Q: What are the target and the starting binder?

A: The target is a LytTR family DNA-binding domain-containing protein from Flavobacteriaceae, possibly just one domain of it: MKNSNTALKYIAINSVNNIKVIEVGDILYMEADGSTTKIYLNNNTVLIAFKNLGFYAELFEYISFIKVHRSFIVNIAYIEKIIKDAGGQYCVIKGNCLVPISNRKLPLIKQVLHY

The binder is an antibody Fv, which starts as: VH: QVQLQQSDAELVKPGASVKISCKASGYNIEYFYVHWVKQKPEQGLEWIGYILPEDGSTKYNEKFKGKATLTADKSSSTAYMQLNSLTSEDSAVYFCKMVAGIYWGQGTTLTVSS VL: DIVMTQSQKFMSTSLGNRVSVTCKASQNIDDELAWFQQKPGQSPKTLIYSATSRASGVPDRFTGSGSGTDFTLTINNVQSEDLAEYFCQQYYSDANTFGGGTKLEIK

Predicted complex (target, then binder):
Amino acid sequence: MKNSNTALKYIAINSVNNIKVIEVGDILYMEADGSTTKIYLNNNTVLIAFKNLGFYAELFEYISFIKVHRSFIVNIAYIEKIIKDAGGQYCVIKGNCLVPISNRKLPLIKQVLHY
Amino acid sequence: QVQLQQSDAELVKPGASVKISCKASGYNIEYFYVHWVKQKPEQGLEWIGYILPEDGSTKYNEKFKGKATLTADKSSSTAYMQLNSLTSEDSAVYFCKMVAGIYWGQGTTLTVSS
Amino acid sequence: DIVMTQSQKFMSTSLGNRVSVTCKASQNIDDELAWFQQKPGQSPKTLIYSATSRASGVPDRFTGSGSGTDFTLTINNVQSEDLAEYFCQQYYSDANTFGGGTKLEIK
Repeated sequence: MKNSNTALKYIAINSVNNIKVIEVGDILYMEADGSTTKIYLNNNTVLIAFKNLGFYAELFEYISFIKVHRSFIVNIAYIEKIIKDAGGQYCVIKGNCLVPISNRKLPLIKQVLHY
Repeated sequence: QVQLQQSDAELVKPGASVKISCKASGYNIEYFYVHWVKQKPEQGLEWIGYILPEDGSTKYNEKFKGKATLTADKSSSTAYMQLNSLTSEDSAVYFCKMVAGIYWGQGTTLTVSS
Repeated sequence: DIVMTQSQKFMSTSLGNRVSVTCKASQNIDDELAWFQQKPGQSPKTLIYSATSRASGVPDRFTGSGSGTDFTLTINNVQSEDLAEYFCQQYYSDANTFGGGTKLEIK
């Protein structure tokens, strides 16, 4: 039976001034910022969430997101390519953003993306 | 848009040391490997080494161990290369580069002359 | 170290022609190869990464091909601004190495 992501379509982001509801499918990637998380959206908006990256890693574990680095979670749907370089590899994300892949995460990323 | 801006050309005497900088704008270099490359006039390119500013880890071409020292300052998004005990053989243009060479610095010309 | 060999140091062509620059690795490097263009007095510019992927802003007349040990940069419809030296570089190993370069002349 195929796992469906339709159950988690919206999340609420507690921010400085308000609570903003966003579509999960609009998230490009997330970046750790101490105890908070920067959420980069498809419309070039960056939100600051008052949850650490680990919270989102657990929330999104069984849907189209993957933790590629201790400080980064990427929406797989927006990965356009992987650039290999000596020392490390990088995800190219829609909108020409580059997100590092830690060497420790490489085996998982290769398995998930079949490369 | 990432741009890599290197420090100005240097004219130095043999035996001196020099520190060349590479400052990134548009991105914080903390999580990106910064590579250094040497090019002598009318000659090929030589890889010197890389640094990951996140943890300061480095890898050097054996030819440049003891000659080059790579450092970085995460807060200023700047990588550095120090070259020691300079000789005329160190006269070259030095480049920083990132992400498999998608980004190159403009180069820093080093001239070692008596 | 992985040796990158560009067997032709010089190539000469006419405007509008097709030219191919070759690069051979001493061992398998999968697709972990980049092609750079360097014009006189300038820094290198990346044309191709991952053997076949054009960098942003690179005209589609530049194409990369090959994998493993044999790689080719093809320039279709050569333009006057393509007068440059072309280098390959492998990044399969931590100890990067570059080809010796191929200078393209336009007669």

All structures and binding effects described here are computed, not measured. Numbering runs sequentially along each chain. Antibody residues carry VH or VL, and unprefixed residues belong to the target.

Q: Where does the antibody sit?

A: Mainly on the target's strands and their connecting loops. VH covers the patch of H69, F72 and P100, the nearby R70 and S71, and the nonpolar surface of I83, Y90 and L98. VL faces K81 and K84, and both chains meet the stretch from D85 to G88.

Q: What does VL S53→M do, in CDR-L2?

A: The candidate ranks level with the start, which remains the working design. Serine only grazes K81, and the longer, nonpolar methionine finds no lasting partner, so little appears to be lost or gained.

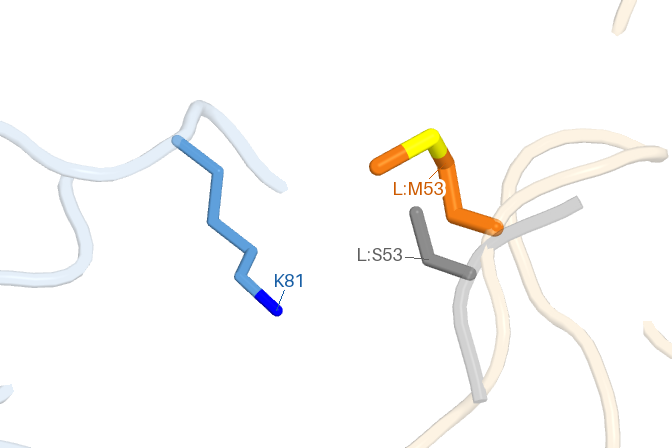
VL S53→M is shown beside K81, with the old side chain gray, the new one orange and the target blue. Throughout, dashed lines are the polar contacts of just the one model drawn; the text follows the consensus of the predictions, so the two can differ.

Q: And VL D31→N, in CDR-L1?

A: Predicted binding is essentially unchanged, and the mutation is left out. Aspartate brushes K84, while its neutral counterpart makes no consistent contact. The charge seems to contribute little in this design.

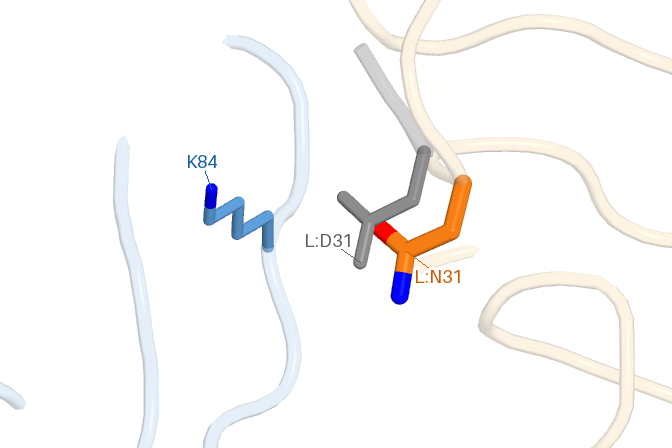
VL D31→N is shown with target K84.

Q: What about VL S93→H, in CDR-L3?

A: The modelled interaction stays much as it was, so serine is kept. Both side chains just skim A86, and the added ring finds nothing more to hold.

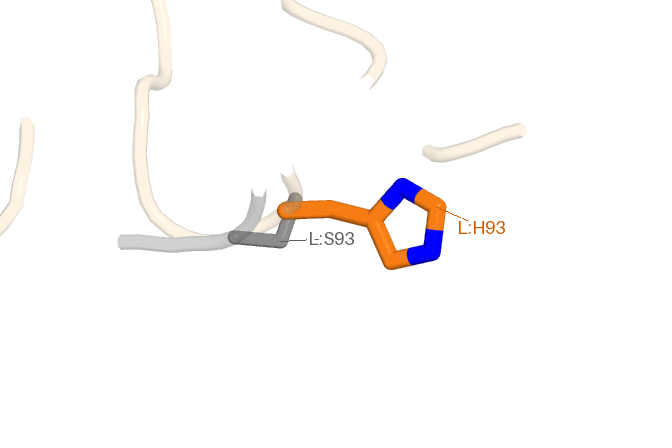
VL S93→H is shown with no target residue near enough to draw.

Q: How does VL D31→Y/Y49→S fare?

A: It ranks alongside the working design and is not adopted. The new tyrosine gives up the faint contact with K84. At framework position VL 49, serine loses the ring's contacts with K81 and I83, while VH H35 settles against D85. Either the lost contacts matter little or the changes offset each other.

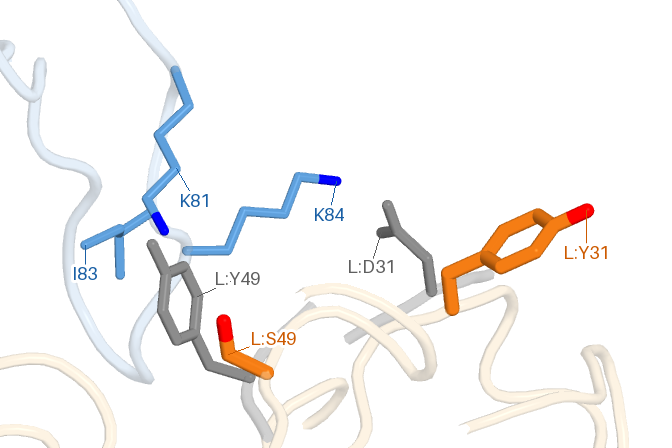
VL D31→Y/Y49→S is shown with target K81, I83 and K84.

Q: What happens with VL E32→Y/D94→I?

A: This candidate is predicted to weaken binding greatly and is dropped. In CDR-L1, tyrosine still lies against K84 but cannot replace glutamate's salt bridge. In CDR-L3, isoleucine loses aspartate's hydrogen bond to the G87 backbone and merely grazes A86. Losing an acid beside the lysine is a plausible cause, though the two mutations cannot be separated.

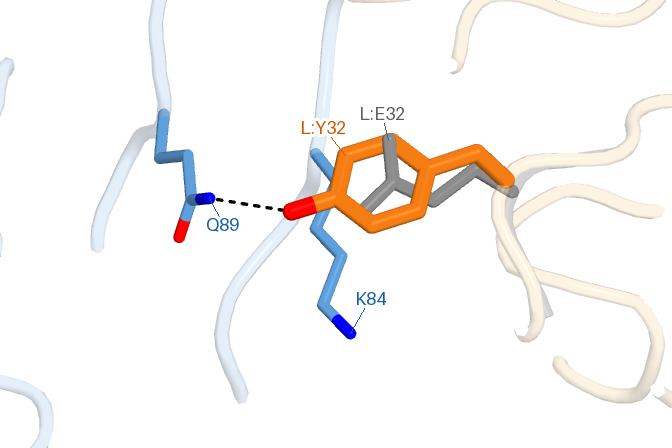
VL E32→Y is shown with target K84 and Q89.

Q: And VH Y33→A/H35→Y, in CDR-H1?

A: It ranks worse and is set aside. VH Y33 rests on G87 and G88, hydrogen-bonds to the G87 backbone, and bonds to Y90 through its own backbone. Alanine only touches A86. VH Y35 gains a hydrogen bond to the A86 backbone, where histidine only skims D85 and A86.

The surroundings shift too: VH Y31 trades its bond to S71 for a backbone bond to Y90, and VL gains contacts at K81 and V92 while loosening around K84. Glycines leave their backbone open to a flat ring, so removing that ring may cost more than the new contacts repay.

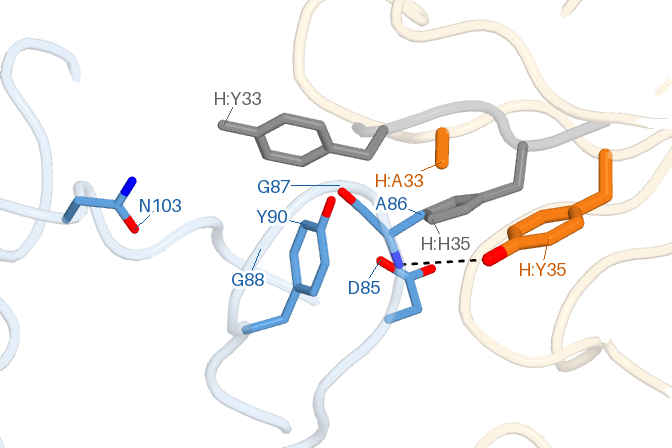
VH Y33→A/H35→Y is shown with target D85 to G88, Y90 and N103.

Q: What does VH Y33→W do alone?

A: Predicted binding holds steady, and tyrosine stays. Tryptophan preserves the hydrogen bonds and the cover over both glycines, and also leans on Y90. The position seems to accept either large aromatic with a hydrogen-bond donor.

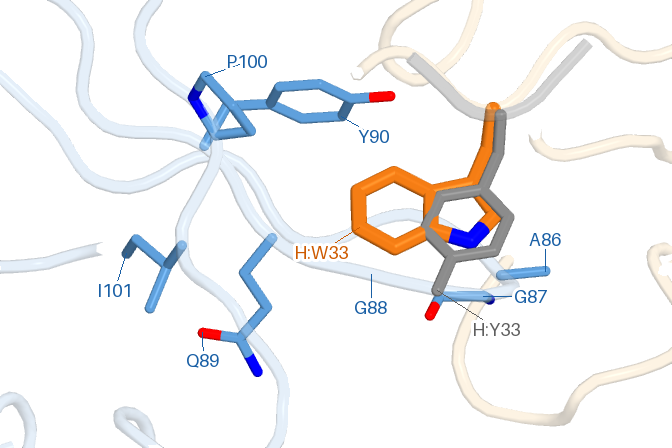
VH Y33→W is shown with target A86 to Y90, P100 and I101.

Q: What about VL Y91→S, in CDR-L3?

A: The modelled interaction gets stronger, and this becomes the working design. Tyrosine presses against K84 and D85. Serine keeps the D85 contact and adds a hydrogen bond to the K84 backbone, suggesting that a small side chain fits this stretch more closely. The bond from VL D94 to G87 disappears, so it looks dispensable here.

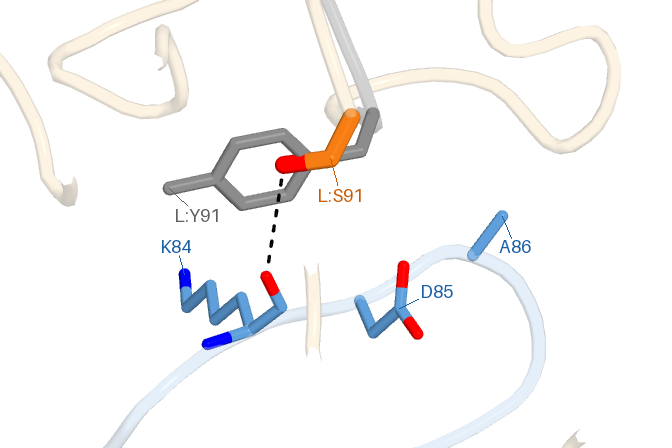
VL Y91→S is shown with target K84, D85 and A86.

Q: How does VH Y31→N/F32→G compare with that design?

A: It ranks worse and is not kept. In CDR-H1, VH Y31 spans H69, S71, F72 and P100 and hydrogen-bonds to S71, whereas asparagine reaches only F72. Glycine gives up phenylalanine's close fit against Y90 and L98. VH Y27 also lets go of L98, and VH Y33 loses its bond to G87. Stripping both rings appears to loosen the whole loop, despite a new salt bridge between VL D31 and K81.

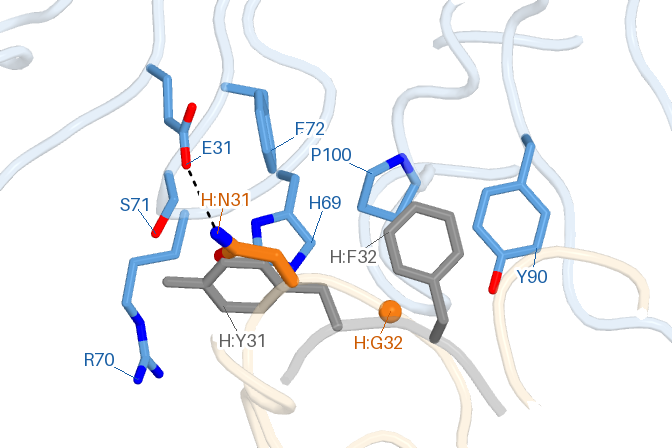
VH Y31→N/F32→G is shown with target residues including H69, S71, F72, Y90 and P100.

Q: And VL S50→R/S53→W, in CDR-L2?

A: Binding is predicted to weaken, so both serines stay. VL S50 only brushes I82, while arginine brings a positive charge close to K84. Tryptophan lies against K81 but loses the hydrogen bond that VL S53 makes to it in the current working design. The bonds from VL S91 to K84 and VH Y31 to S71 also go. Charge repulsion is a reasonable suspect, though the added bulk may contribute.

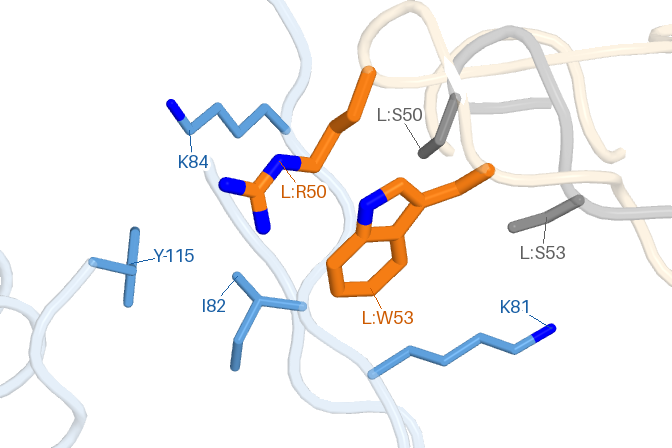
VL S50→R/S53→W is shown with target K81, I82, K84 and Y115.

Q: What does VH Y31→Q do?

A: The modelled interaction gets much weaker, and tyrosine is retained. Glutamine reaches H69 and P100 but loses S71 and F72, and VH Y27 no longer rests against L98. New contacts from VH Y33 to N103 and VL S91 to A86 do not make up for it. A flexible amide seems a poor substitute for a ring among the target's own rings.

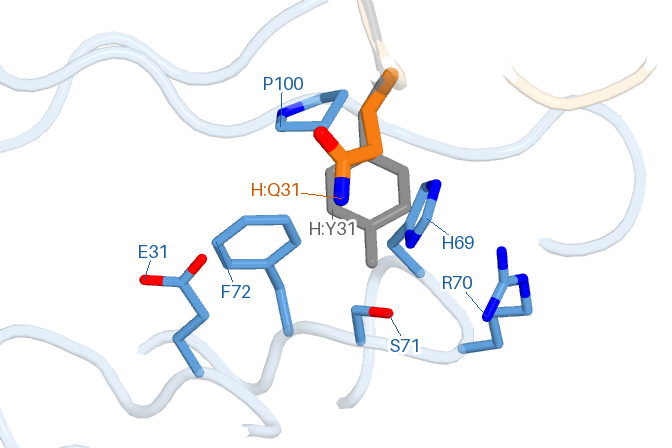
VH Y31→Q is shown with target E31, H69 to F72 and P100.

Q: What about VH E54→F/VL S50→N?

A: The candidate ranks worse and is discarded. In CDR-H2, phenylalanine lies against R70 but forfeits glutamate's salt bridge. Asparagine goes beyond serine's light touch, hydrogen-bonding to the backbone of I82 and K84. The lost charge pair may outweigh those bonds, but neither mutation is tested alone.

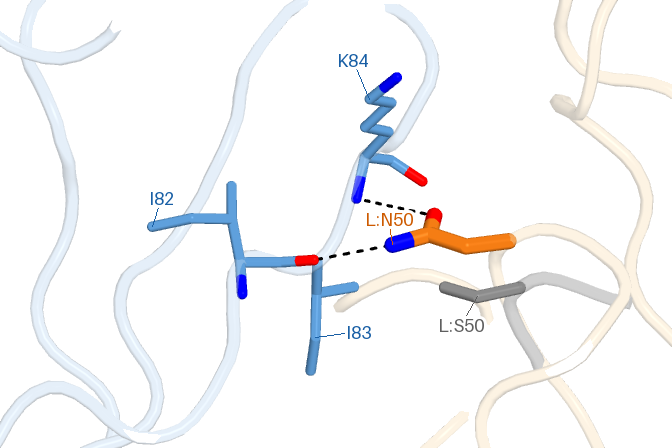
VL S50→N is shown with target I82, I83 and K84.

Q: And VH M98→Y/A100→Y, in CDR-H3?

A: The pair is predicted to weaken binding and is not carried forward. Neither residue at VH 98 holds a contact with the target. VH A100 sits against D85 and bonds to it through its backbone, whereas tyrosine meets I83 instead. VH Y33 shifts toward D85 and A86, losing G88 and its bonds to G87 and Y90, while VH Y31 picks up a backbone bond to Y90. The extra bulk probably disturbs how the loops sit.

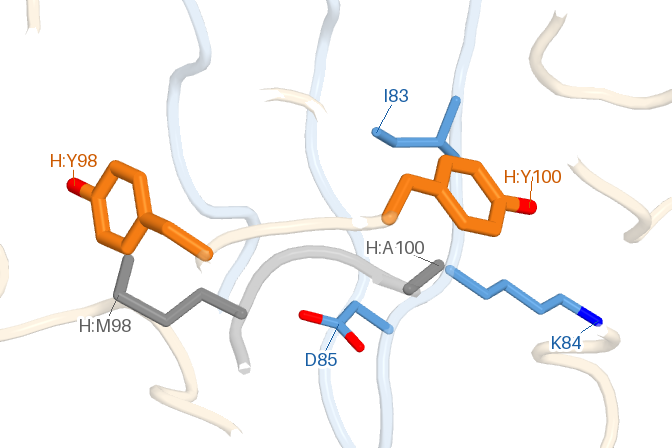
VH M98→Y/A100→Y is shown with target I83, K84 and D85.

Q: How does VH Y31→R fare?

A: It ranks far worse, leaving the working design as it is. Arginine touches the same residues as tyrosine and even keeps the S71 hydrogen bond, so the contacts do not explain the drop. Burying a flexible, positive side chain near R70 may be costly.

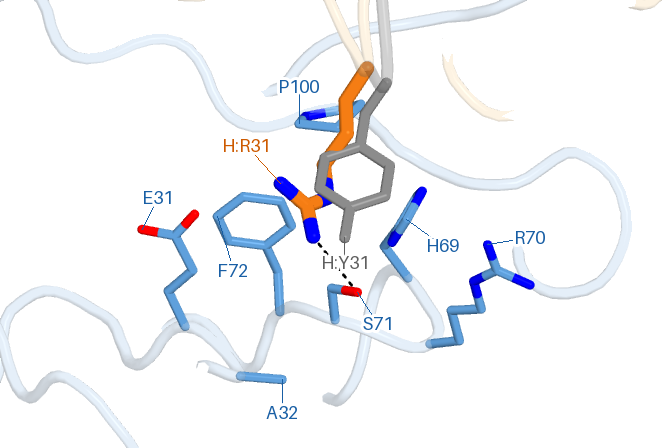
VH Y31→R is shown with target E31, A32, H69 to F72 and P100.

Q: What happens with VH Y31→F/Y103→F?

A: Binding is predicted to strengthen, and both mutations join the working design. VH F31 still covers H69, S71, F72 and P100, without the hydrogen bond to S71. In CDR-H3, VH F103 rests against L98 just as tyrosine does. Shedding hydroxyls may make these rings easier to bury, though neither mutation can take the credit alone. Together with the other variants at VH 31, this suggests that the ring matters more than the hydrogen bond.

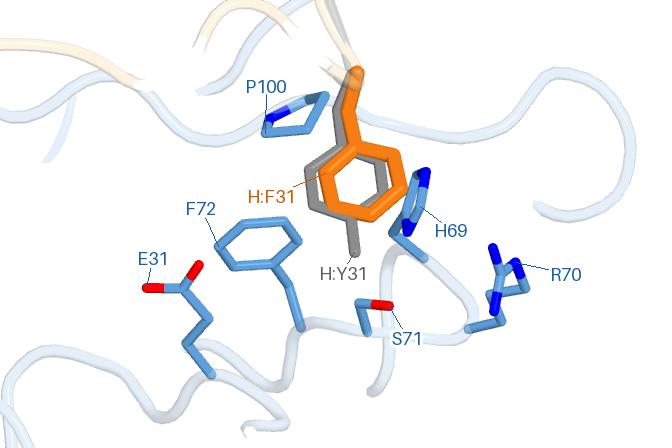
VH Y31→F is shown with target E31, H69 to F72 and P100.

Q: And VL N96→V, in CDR-L3?

A: It ranks better and becomes the working design. Asparagine and valine both just graze A86, so the contacts offer no clear reason. A small nonpolar side chain might support the neighbouring loops better.

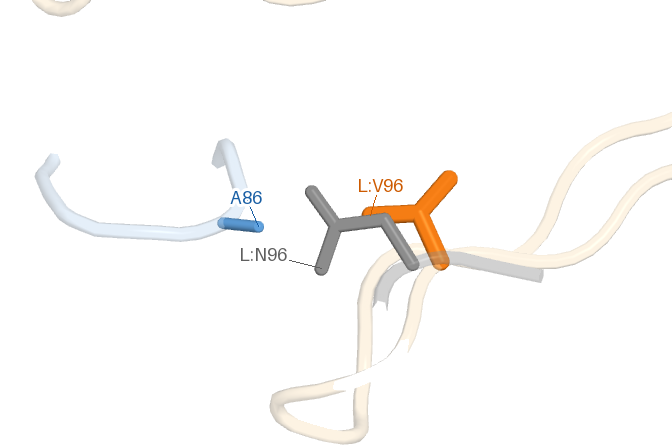
VL N96→V is shown with target A86.

Q: Which design is best overall?

A: The one carrying VH Y31→F/Y103→F and VL Y91→S/N96→V. It ranks far better than the start, and its interface is predicted with confidence. Some contacts differ in this model: VH H35 hydrogen-bonds to D85 and A86, VL S91 touches those residues without its bond to K84, and the K84 salt bridge comes from VL D31, with VL E32 alongside.

Its sequence is: VH: QVQLQQSDAELVKPGASVKISCKASGYNIEFFYVHWVKQKPEQGLEWIGYILPEDGSTKYNEKFKGKATLTADKSSSTAYMQLNSLTSEDSAVYFCKMVAGIFWGQGTTLTVSS VL: DIVMTQSQKFMSTSLGNRVSVTCKASQNIDDELAWFQQKPGQSPKTLIYSATSRASGVPDRFTGSGSGTDFTLTINNVQSEDLAEYFCQQSYSDAVTFGGGTKLEIK

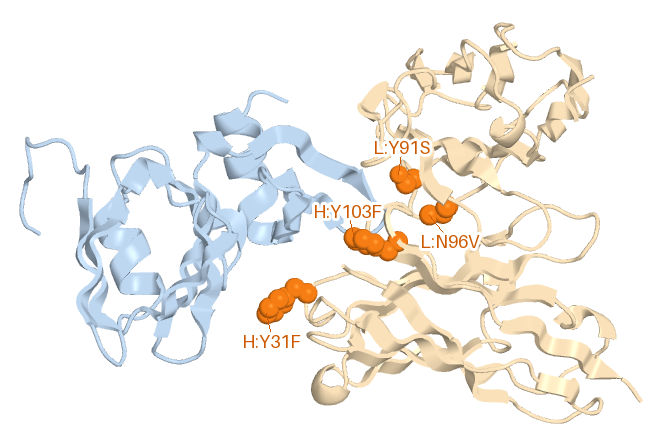
The final complex is shown with the target pale blue, the antibody pale orange and the side chains that differ from the start as orange spheres.

Q: What does this target want from a binder?

A: The predictions favor an aromatic CDR-H1: a ring at VH 31 against H69, F72 and P100, and tyrosine or tryptophan at VH 33 over G87 and G88. The surface of Y90 and L98 is covered by VH Y27, F32, V99 and F103, although their individual contributions are not isolated.

Around D85 and A86, the predictions favor small residues: serine at VL 91, valine at VL 96 and, less certainly, alanine at VH 100. Paired mutations also suggest keeping acids facing the target's positive charges, with VH E54 at R70 and VL E32 near K84.

They argue against glutamine or arginine at VH 31 and, more tentatively, against stripping other rings from CDR-H1, crowding CDR-H3 or placing a positive charge beside K84.